The binder covers a patch of helices and loops on an acyl carrier protein from Streptomyces, where several acidic side chains lie alongside two arginines and a small nonpolar area. It is an antibody Fv with a heavy chain (HC) and a light chain (LC). All structures and binding outcomes described here come from computation, not experiment.

Target sequence: MTQSLFDQVADELVKAFQVDREDITPDSTLEELGLDSLALMELTVRFEDQTGLELPDTEDARLGTRSTLADITAVLGTVLPSGASGSPIFPHQTQPEGTS

Starting design: VH: EVQLQQSGPELVKPGASVKMSCKASGYTFTHHLIHWNKQSHGKSLEWIGYINPRNGKAGYNHKFKGKATLTVDKSSSTAYMDVRTLTSEDSAVYYCGREHAIVLAYWGQGTTLTVSS VL: DVLMTQTPLSLPVSLGDQASISCRSSQTLLYLFGKSLLEWYLQKPGQSPKLLIYKASNRASGVPDRFSGSGSGTDFTLKISRVEAEDLGVYYCFQDLEYPLTFGGGTKLEIK

Structure prediction before any mutation:
């Protein structure tokens, strides 16, 4: 069972940053979720540690707490190998059995 | 439907304070920032600041620090703005607005403040 | 602070004319993926501002296709292909990339 990159990011926010899952939408900003620049940095570090990849530094000054989760997810997706978007990034994440 | 219903017009004397309200409906109040804007008669809009209803954290335009104070009451889904030490320069229409994916898409009808000696 | 400069300040037109309004920012408004965080609003007399264009070029819901936004970075244009009476009012550009958020000075679209 594969999970979208967005859902993996959302689940990591729930697990590691204590955000309520019902509060998370693609249009949510980190700022709206009550997350600061330290939380953004920690999410970035967790992604880089799990994947071994570095996020691009070109135009990356635009990623900030005003960014939406959709945009953050899109940036993370730009560094993933083609066809890897459904692969687990945070290894303990799975979708519930009753969803596809 | 997202709605922002603002409190009625205020006529106040210089030196007083006023507290105006913005009641939100049609969405989950704690999920979106509320912004406040000022428009003096015949002039452009000025951004005052925002408040995050989830945690009460506010950010201000430096021009309004110490002049305006933003608060929320989660139980009534209402945002408030307090404007202190009023002068005639504070006479304006004040708008609250709600973000959607960064964009300030929803606006209240405005509260007219008249400061008259 | 990002300074937003609109030209012209007043734009008299005849109904059916094409109209063009310029907005220039003092620093780039470029965001992710080639988008710029620049909005256009129309404010009719006695009303609150209404969103027309978001992220420089996207029409908000219900906005007629005679409105179009263009530009990127620091230079932006709002065009109205055929002005109608309901289009009259004051147009504002607005940047929402960097705090403090800032508006342009406005452009009054009015009948000759």
């Amino acid at each position: 069972m594969t999970q979208s990159l967005f859902d993996q990011v959302a689940d990591e926010l729930v697990k590691a940053f204590q955000v309520d899952r019902e509060d998370i939408t693609p249009d949510s900003t980190l700022e709206e979720l009550g997350l600061d620049s330290l939380a953004l940095m920690e999410l970035t570090v967790r992604f880089e540690d799990q994947t071994g990849l570095e996020l691009p530094d070109t135009e990356d000054a635009r990623l900030g707490t005003r960014s939406t989760l959709a945009d953050i997810t899109a940036v993370l997706g730009t560094v993933l190998p083609s066809g890897a978007s459904g692969s687990p990034i945070f290894p303990h994440q799975t979708q519930p059995e009753g969803t596809s | 439907e997202v709605q922002l219903q603002q409190s009625g017009p205020e006529l106040v004397k210089p030196g007083a304070s006023v507290k105006m309200s913005c009641k939100a409906s049609g969405y989950t109040f704690t999920h979106h920032l509320i912004h406040w804007n000022k428009q003096s008669h015949g002039k452009s809009l000025e951004w005052i600041g925002y408040i995050n209803p989830r945690n009460g954290k506010a950010g201000y335009n430096h021009k309004f620090k110490g002049k305006a104070t933003l608060t929320v009451d989660k139980s009534s889904s209402t945002a408030y703005m307090d404007v202190r030490t009023l002068t005639s320069e504070d006479s304006a229409v004040y708008y609250c607005g709600r973000e959607h994916a960064i964009v300030l898409a929803y606006w209240g009808q405005g509260t007219t403040l008249t400061v008259s000696s | 602070d990002v300074l937003m400069t609109q030209t012209p300040l007043s734009l008299p037109v005849s109904l059916g004319d094409q109209a063009s309004i310029s907005c220039r920012s003092s620093q780039t408004l470029l965001y992710l993926f080639g988008k710029s965080l620049l909005e256009w609003y129309l404010q009719k007399p006695g009303q609150s501002p209404k969103l027309l264009i978001y992220k420089a070029s996207n029409r908000a819901s219900g906005v007629p296709d005679r409105f179009s936004g263009s530009g990127s970075g620091t230079d932006f244009t709002l065009k109205i292909s055929r002005v109608e009476a309901e289009d009259l009012g004051v147009y504002y550009c607005f940047q929402d990339l960097e705090y403090p958020l800032t508006f342009g000075g406005g452009t009054k679209l009015e009948i000759k």

Numbering is sequential along each chain, and residues without an HC or LC prefix belong to the target. Initially, the HC reaches Asp23, Asp27, Glu31 and Glu32, the LC's CDR-L1 lies over Arg62, Asp71 and Val75, and both chains meet at Arg66. Each mutant is compared with the baseline, the best design so far.

LC Y31F is predicted to diminish binding severely. LC Tyr31 packs against Asp71 and hydrogen bonds to it, whereas the mutant has no reliable docked arrangement. Phenylalanine keeps the ring and lacks only the hydroxyl, suggesting that the bond to this carboxylate is an anchor.

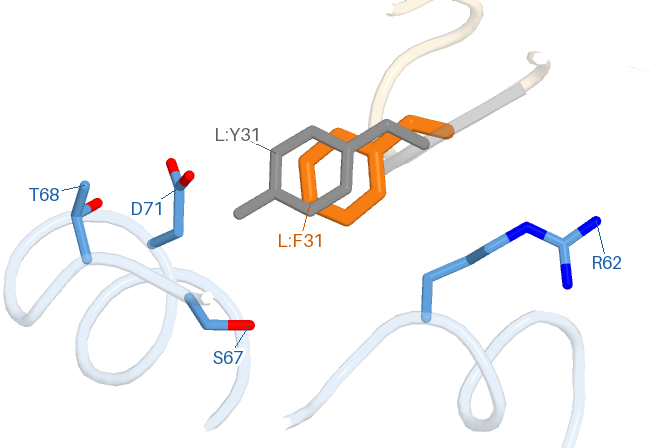
LC Y31F is overlaid on the baseline pose near Arg62, Ser67 and Asp71, with the old side chain gray, the new one orange and target residues blue. Each close-up shows one of several predicted models, with close polar atoms joined by dashes; the description keeps to bonds found in a majority of the models.

LC D96A with LC Y99H, both in CDR-L3, is predicted to be tolerated, leaving binding about unchanged. LC Ala96 retains the backbone hydrogen bond to Arg66. LC His99 only grazes Glu31 and Arg66, both of which the tyrosine packs against and hydrogen bonds to. New contacts elsewhere, including HC Tyr50 against Glu31, may compensate. The baseline stands.

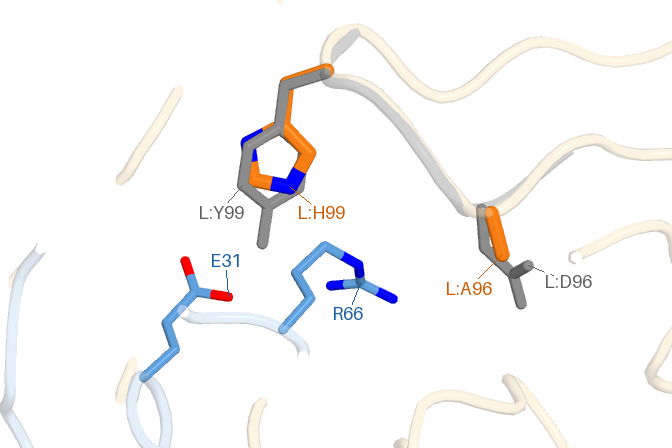
LC D96A and Y99H are shown near Glu31 and Arg66, with the old binder overlaid on the new pose.

LC D96A alone is predicted to boost binding and becomes the baseline. The bond to Arg66 survives because it uses the main chain, while LC Leu30 loses its bond to Arg62 and LC Phe33 leaves Thr78. These contacts do not explain the gain, but the result implies that LC Y99H offsets it in the preceding pair.

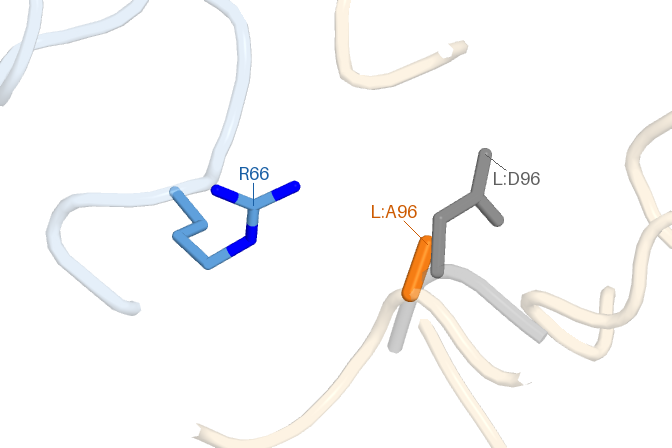
LC D96A is shown beside Arg66.

HC N55V with LC Y99I is predicted to destabilize the complex greatly, and no dependable pose emerges. HC Asn55 merely brushes Gly34, while LC Tyr99 bridges Glu31 and Arg66. Isoleucine cannot make those side-chain hydrogen bonds, so it is the likelier cause, although the two substitutions are not separated.

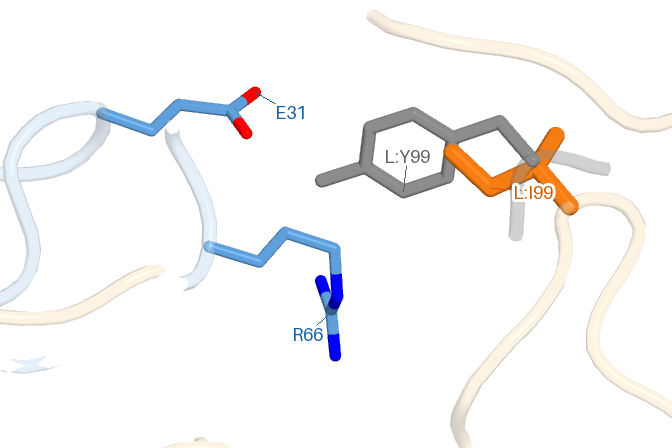
LC Y99I is shown with Glu31 and Arg66.

The LC L101F mutant is expected to be a much weaker binder. LC Leu101 has no consistent target contact, yet with phenylalanine the binding mode becomes uncertain. The larger ring might crowd neighboring loops, but the contacts offer no direct explanation.

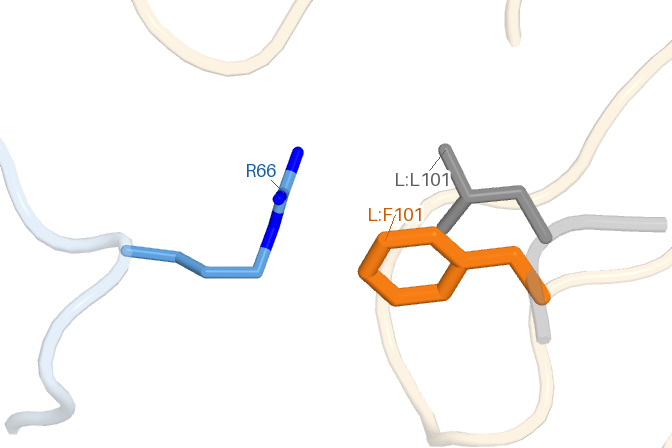
LC L101F is shown near Arg66.

LC L32F is predicted to bind worse. Leucine and phenylalanine both pack against Ala61, Arg62, Leu63, Asp71 and Val75. Elsewhere, LC Phe33 regains Thr78 and HC Asn52 loses a hydrogen bond to the Glu32 backbone. The ring finds no additional partner and may fit this site less well than the branched side chain.

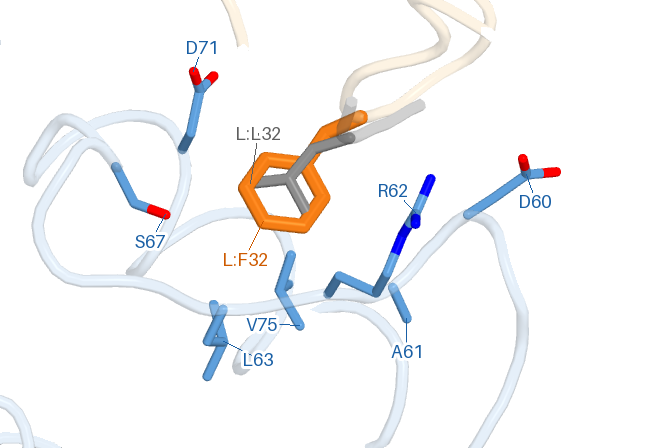
LC L32F is shown among Ala61, Arg62, Leu63, Asp71 and Val75.

HC E99H, in CDR-H3, is predicted to be highly damaging. HC Glu99 forms a salt bridge with Arg66 despite lying near the like-charged Glu32. With histidine, the antibody cannot be placed with confidence, suggesting that the salt bridge is worth more than relief from that repulsion.

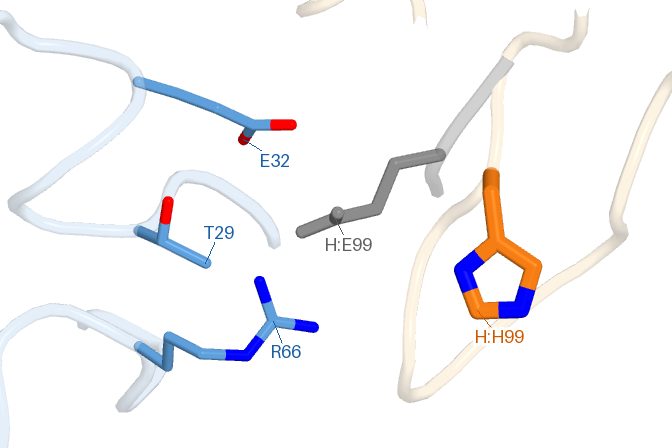
HC E99H is overlaid on the baseline pose near Thr29, Glu32 and Arg66.

LC Y99N is predicted to diminish binding. Asparagine holds neither of the tyrosine's partners, Glu31 and Arg66, and several HC contacts also lapse, including the bond from HC His100 to Asp27. Polarity alone seems insufficient here without the tyrosine's reach and ring.

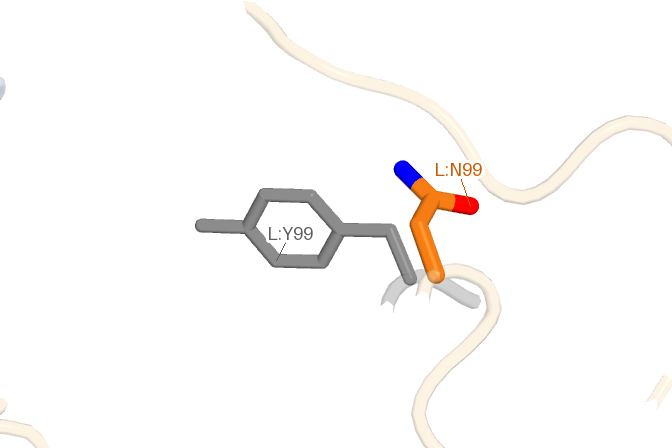
LC Y99N is shown with the old binder overlaid on the new pose and no target residue close enough to be drawn.

HC L33Y is predicted to bind far worse. HC Leu33, in CDR-H1, packs against Glu31 and Glu32 and bonds to the latter through its backbone. The mutant yields no trustworthy complex, perhaps because tyrosine is too bulky for this close approach.

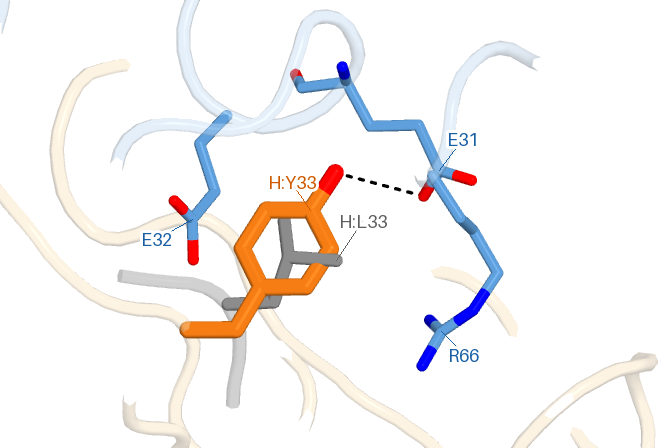
HC L33Y is shown with Glu31, Glu32 and Arg66.

HC I34M with HC I102R is predicted to stabilize the complex, and both are carried forward. Neither HC Ile34 nor HC Met34 steadily touches the target. HC Arg102 still packs against Arg66, despite their like charges, but gives up the isoleucine's backbone bond to it and its contact with Thr68. Meanwhile, HC Tyr50 gains packing on Glu31, and HC His100 and HC Tyr106 reach Pro96 and Glu97 in the target's C-terminal tail. This broader footprint may explain the gain, which cannot be assigned to either substitution alone.

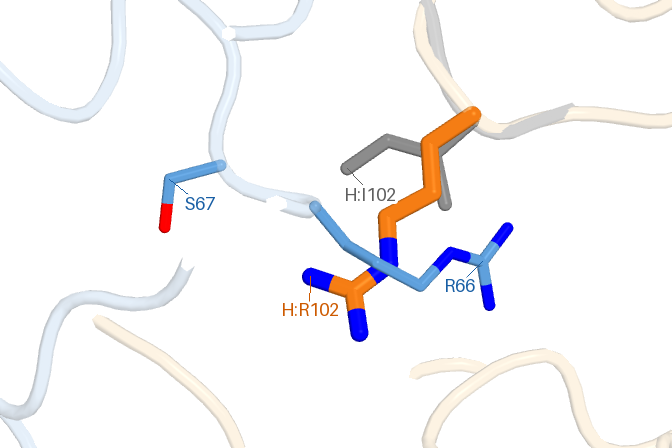
HC I102R is shown near Arg66 and Ser67, with the old binder overlaid on the new pose.

On this baseline, LC L101F is predicted to destabilize the complex. The ring now packs against Arg66, which the leucine only skims, but HC His100, HC Tyr106 and LC Leu51 lose their tail contacts. As before, extra bulk here may disturb the surrounding fit.

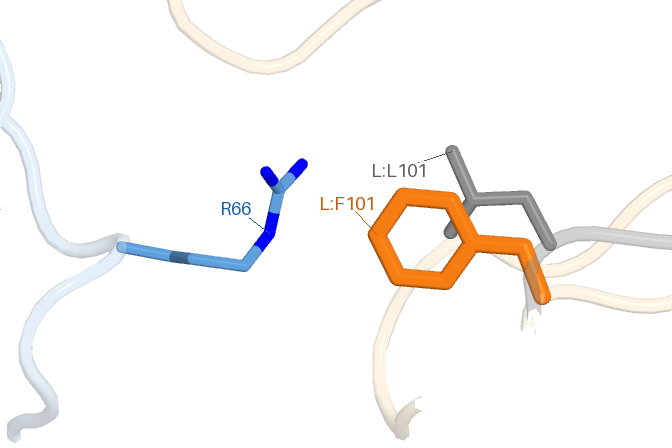
LC L101F is shown against Arg66.

The mutant combining HC E99F and LC Y31R is expected to be a far weaker binder, with no well-defined pose. It removes the salt bridge to Arg66 and the tyrosine that now bonds to both Ser67 and Asp71. Arginine could in principle pair with Asp71, but either substitution might account for the loss.

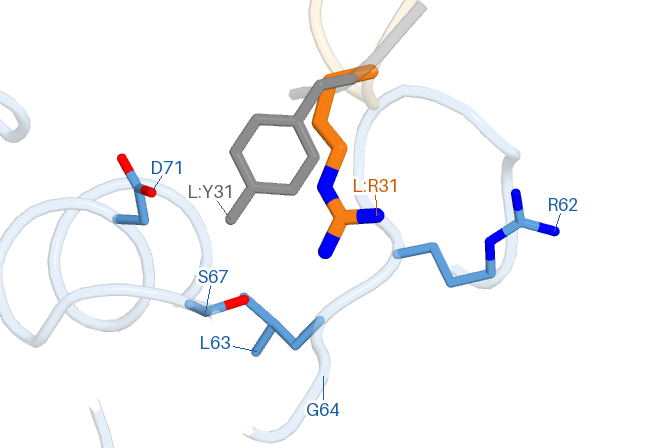
LC Y31R is overlaid on the baseline pose near Arg62, Ser67 and Asp71.

HC R102P is predicted to be very damaging. Proline replaces the packing on Arg66 with a backbone hydrogen bond, and the antibody shifts. LC Lys55 gains a salt bridge to Asp71, but packing on Asp27, Glu31 and Pro96 is lost. The rigid proline ring may reshape CDR-H3.

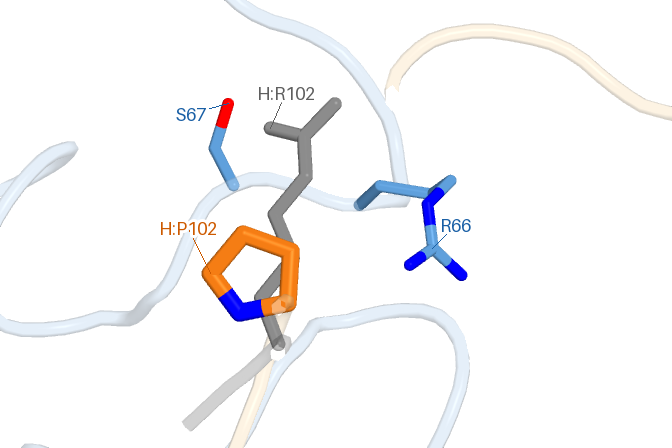
HC R102P is shown near Arg66 and Ser67.

HC L33E with HC N52H is predicted to diminish binding sharply, leaving the docking unresolved. The first substitution puts a negative charge where leucine packs against Glu31 and Glu32, and the second replaces an asparagine bonded to the Glu31 backbone. Repulsion is a plausible cause, though neither change is tested alone.

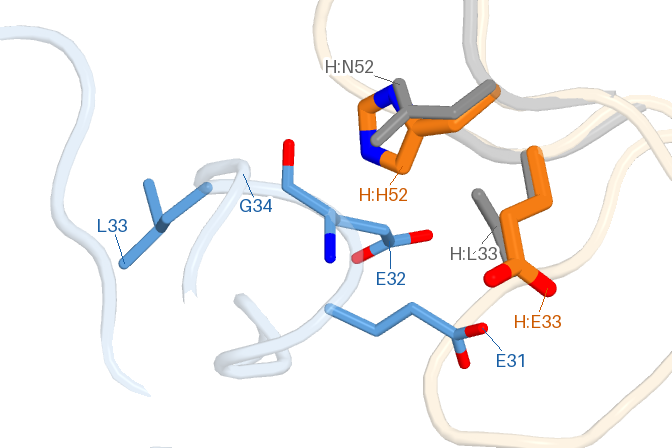
HC L33E and N52H are overlaid on the baseline pose near Glu31, Glu32 and Gly34.

HC E99V is predicted to bind worse. Valine ends the charge clash with Glu32, which it scarcely contacts, but forfeits the salt bridge. HC Arg102 and LC Leu97 gain hydrogen bonds to Arg66, while packing on Glu31 and the tail diminishes. The replacement bonds apparently cannot match the ion pair.

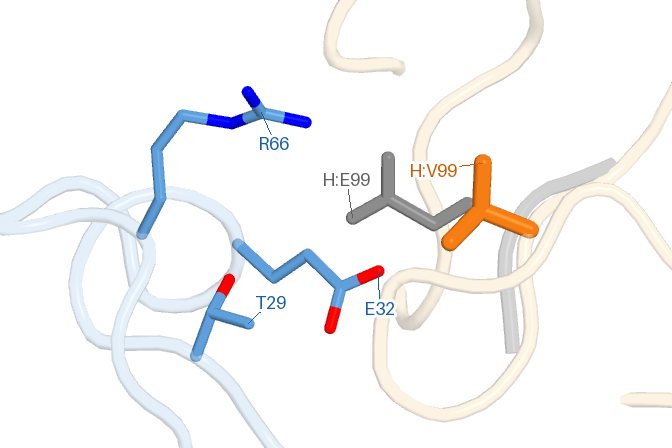
HC E99V is shown with Thr29, Glu32 and Arg66.

LC A96D, which restores the original aspartate, is predicted to be advantageous and becomes the baseline. Both residues make the same backbone bond to Arg66, so the contacts leave the gain unexplained. The acid might help balance the positive charge added by HC Arg102, which would fit the opposite preference seen earlier.

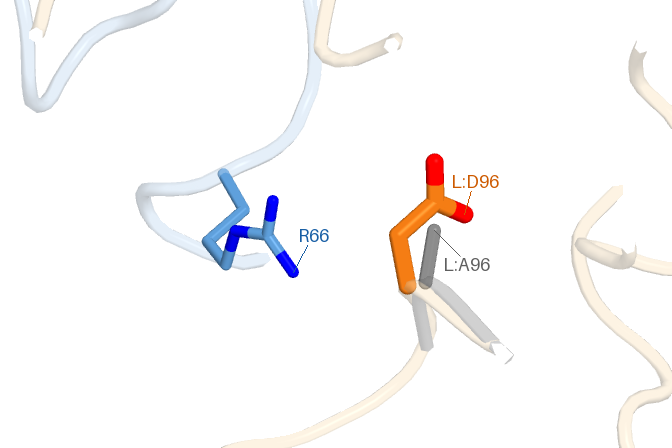
LC A96D is shown beside Arg66.

HC R102E is predicted to destabilize the complex greatly. Although its charge complements Arg66, the glutamate abandons that contact, packs against Thr68, bonds to the Thr68 backbone and lies close to Asp71. Repulsion from Asp71 and the lost packing probably outweigh the new bond.

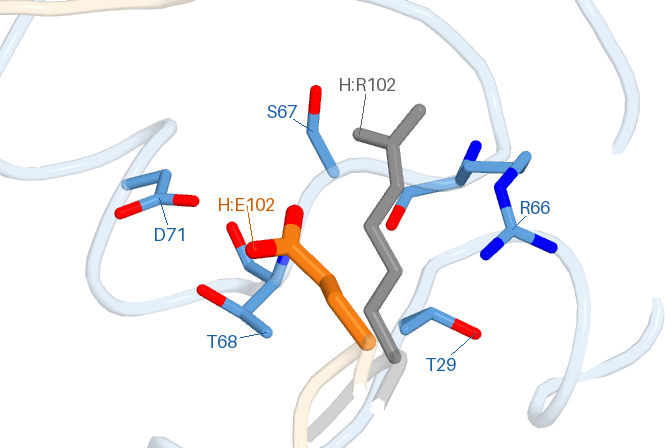
HC R102E is shown near Arg66, Thr68 and Asp71.

The best design overall differs from the start only by HC I34M and HC I102R, and it is predicted to bind far better. Its confidently modelled interface extends along the tail from Thr94 to Thr99, which meets CDR-H3, CDR-L2 and adjacent LC framework residues.

Final design: VH: EVQLQQSGPELVKPGASVKMSCKASGYTFTHHLMHWNKQSHGKSLEWIGYINPRNGKAGYNHKFKGKATLTVDKSSSTAYMDVRTLTSEDSAVYYCGREHARVLAYWGQGTTLTVSS VL: DVLMTQTPLSLPVSLGDQASISCRSSQTLLYLFGKSLLEWYLQKPGQSPKLLIYKASNRASGVPDRFSGSGSGTDFTLKISRVEAEDLGVYYCFQDLEYPLTFGGGTKLEIK

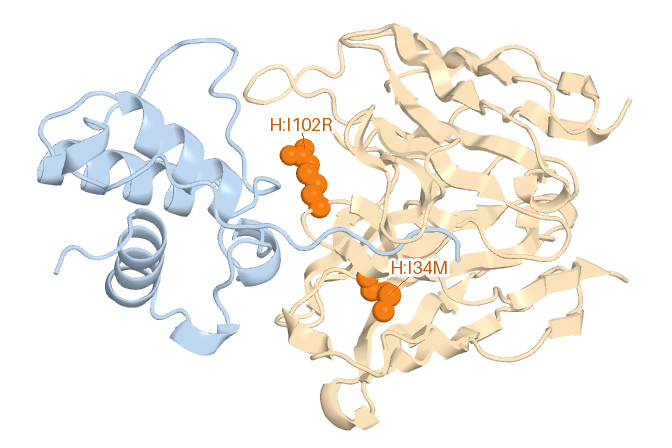
The final complex shows the target in pale blue, the binder in pale orange and the side chains that differ from the start as orange spheres.

The predictions favor a binder organized around Arg66, with glutamate at HC position 99 for the salt bridge and tyrosine at LC position 99 to link it to Glu31. Asp71 calls for the hydroxyl of LC Tyr31, and leucine is preferred to the aromatics tried at HC position 33 and LC positions 32 and 101. The best combination has HC Arg102, HC Met34 and LC Asp96, although the preference at LC position 96 depends on context. Tail contacts accompany the improvement but are not tested separately. Proline at HC position 102 is best avoided, as are new acids beside Asp71 and probably beside Glu31 and Glu32.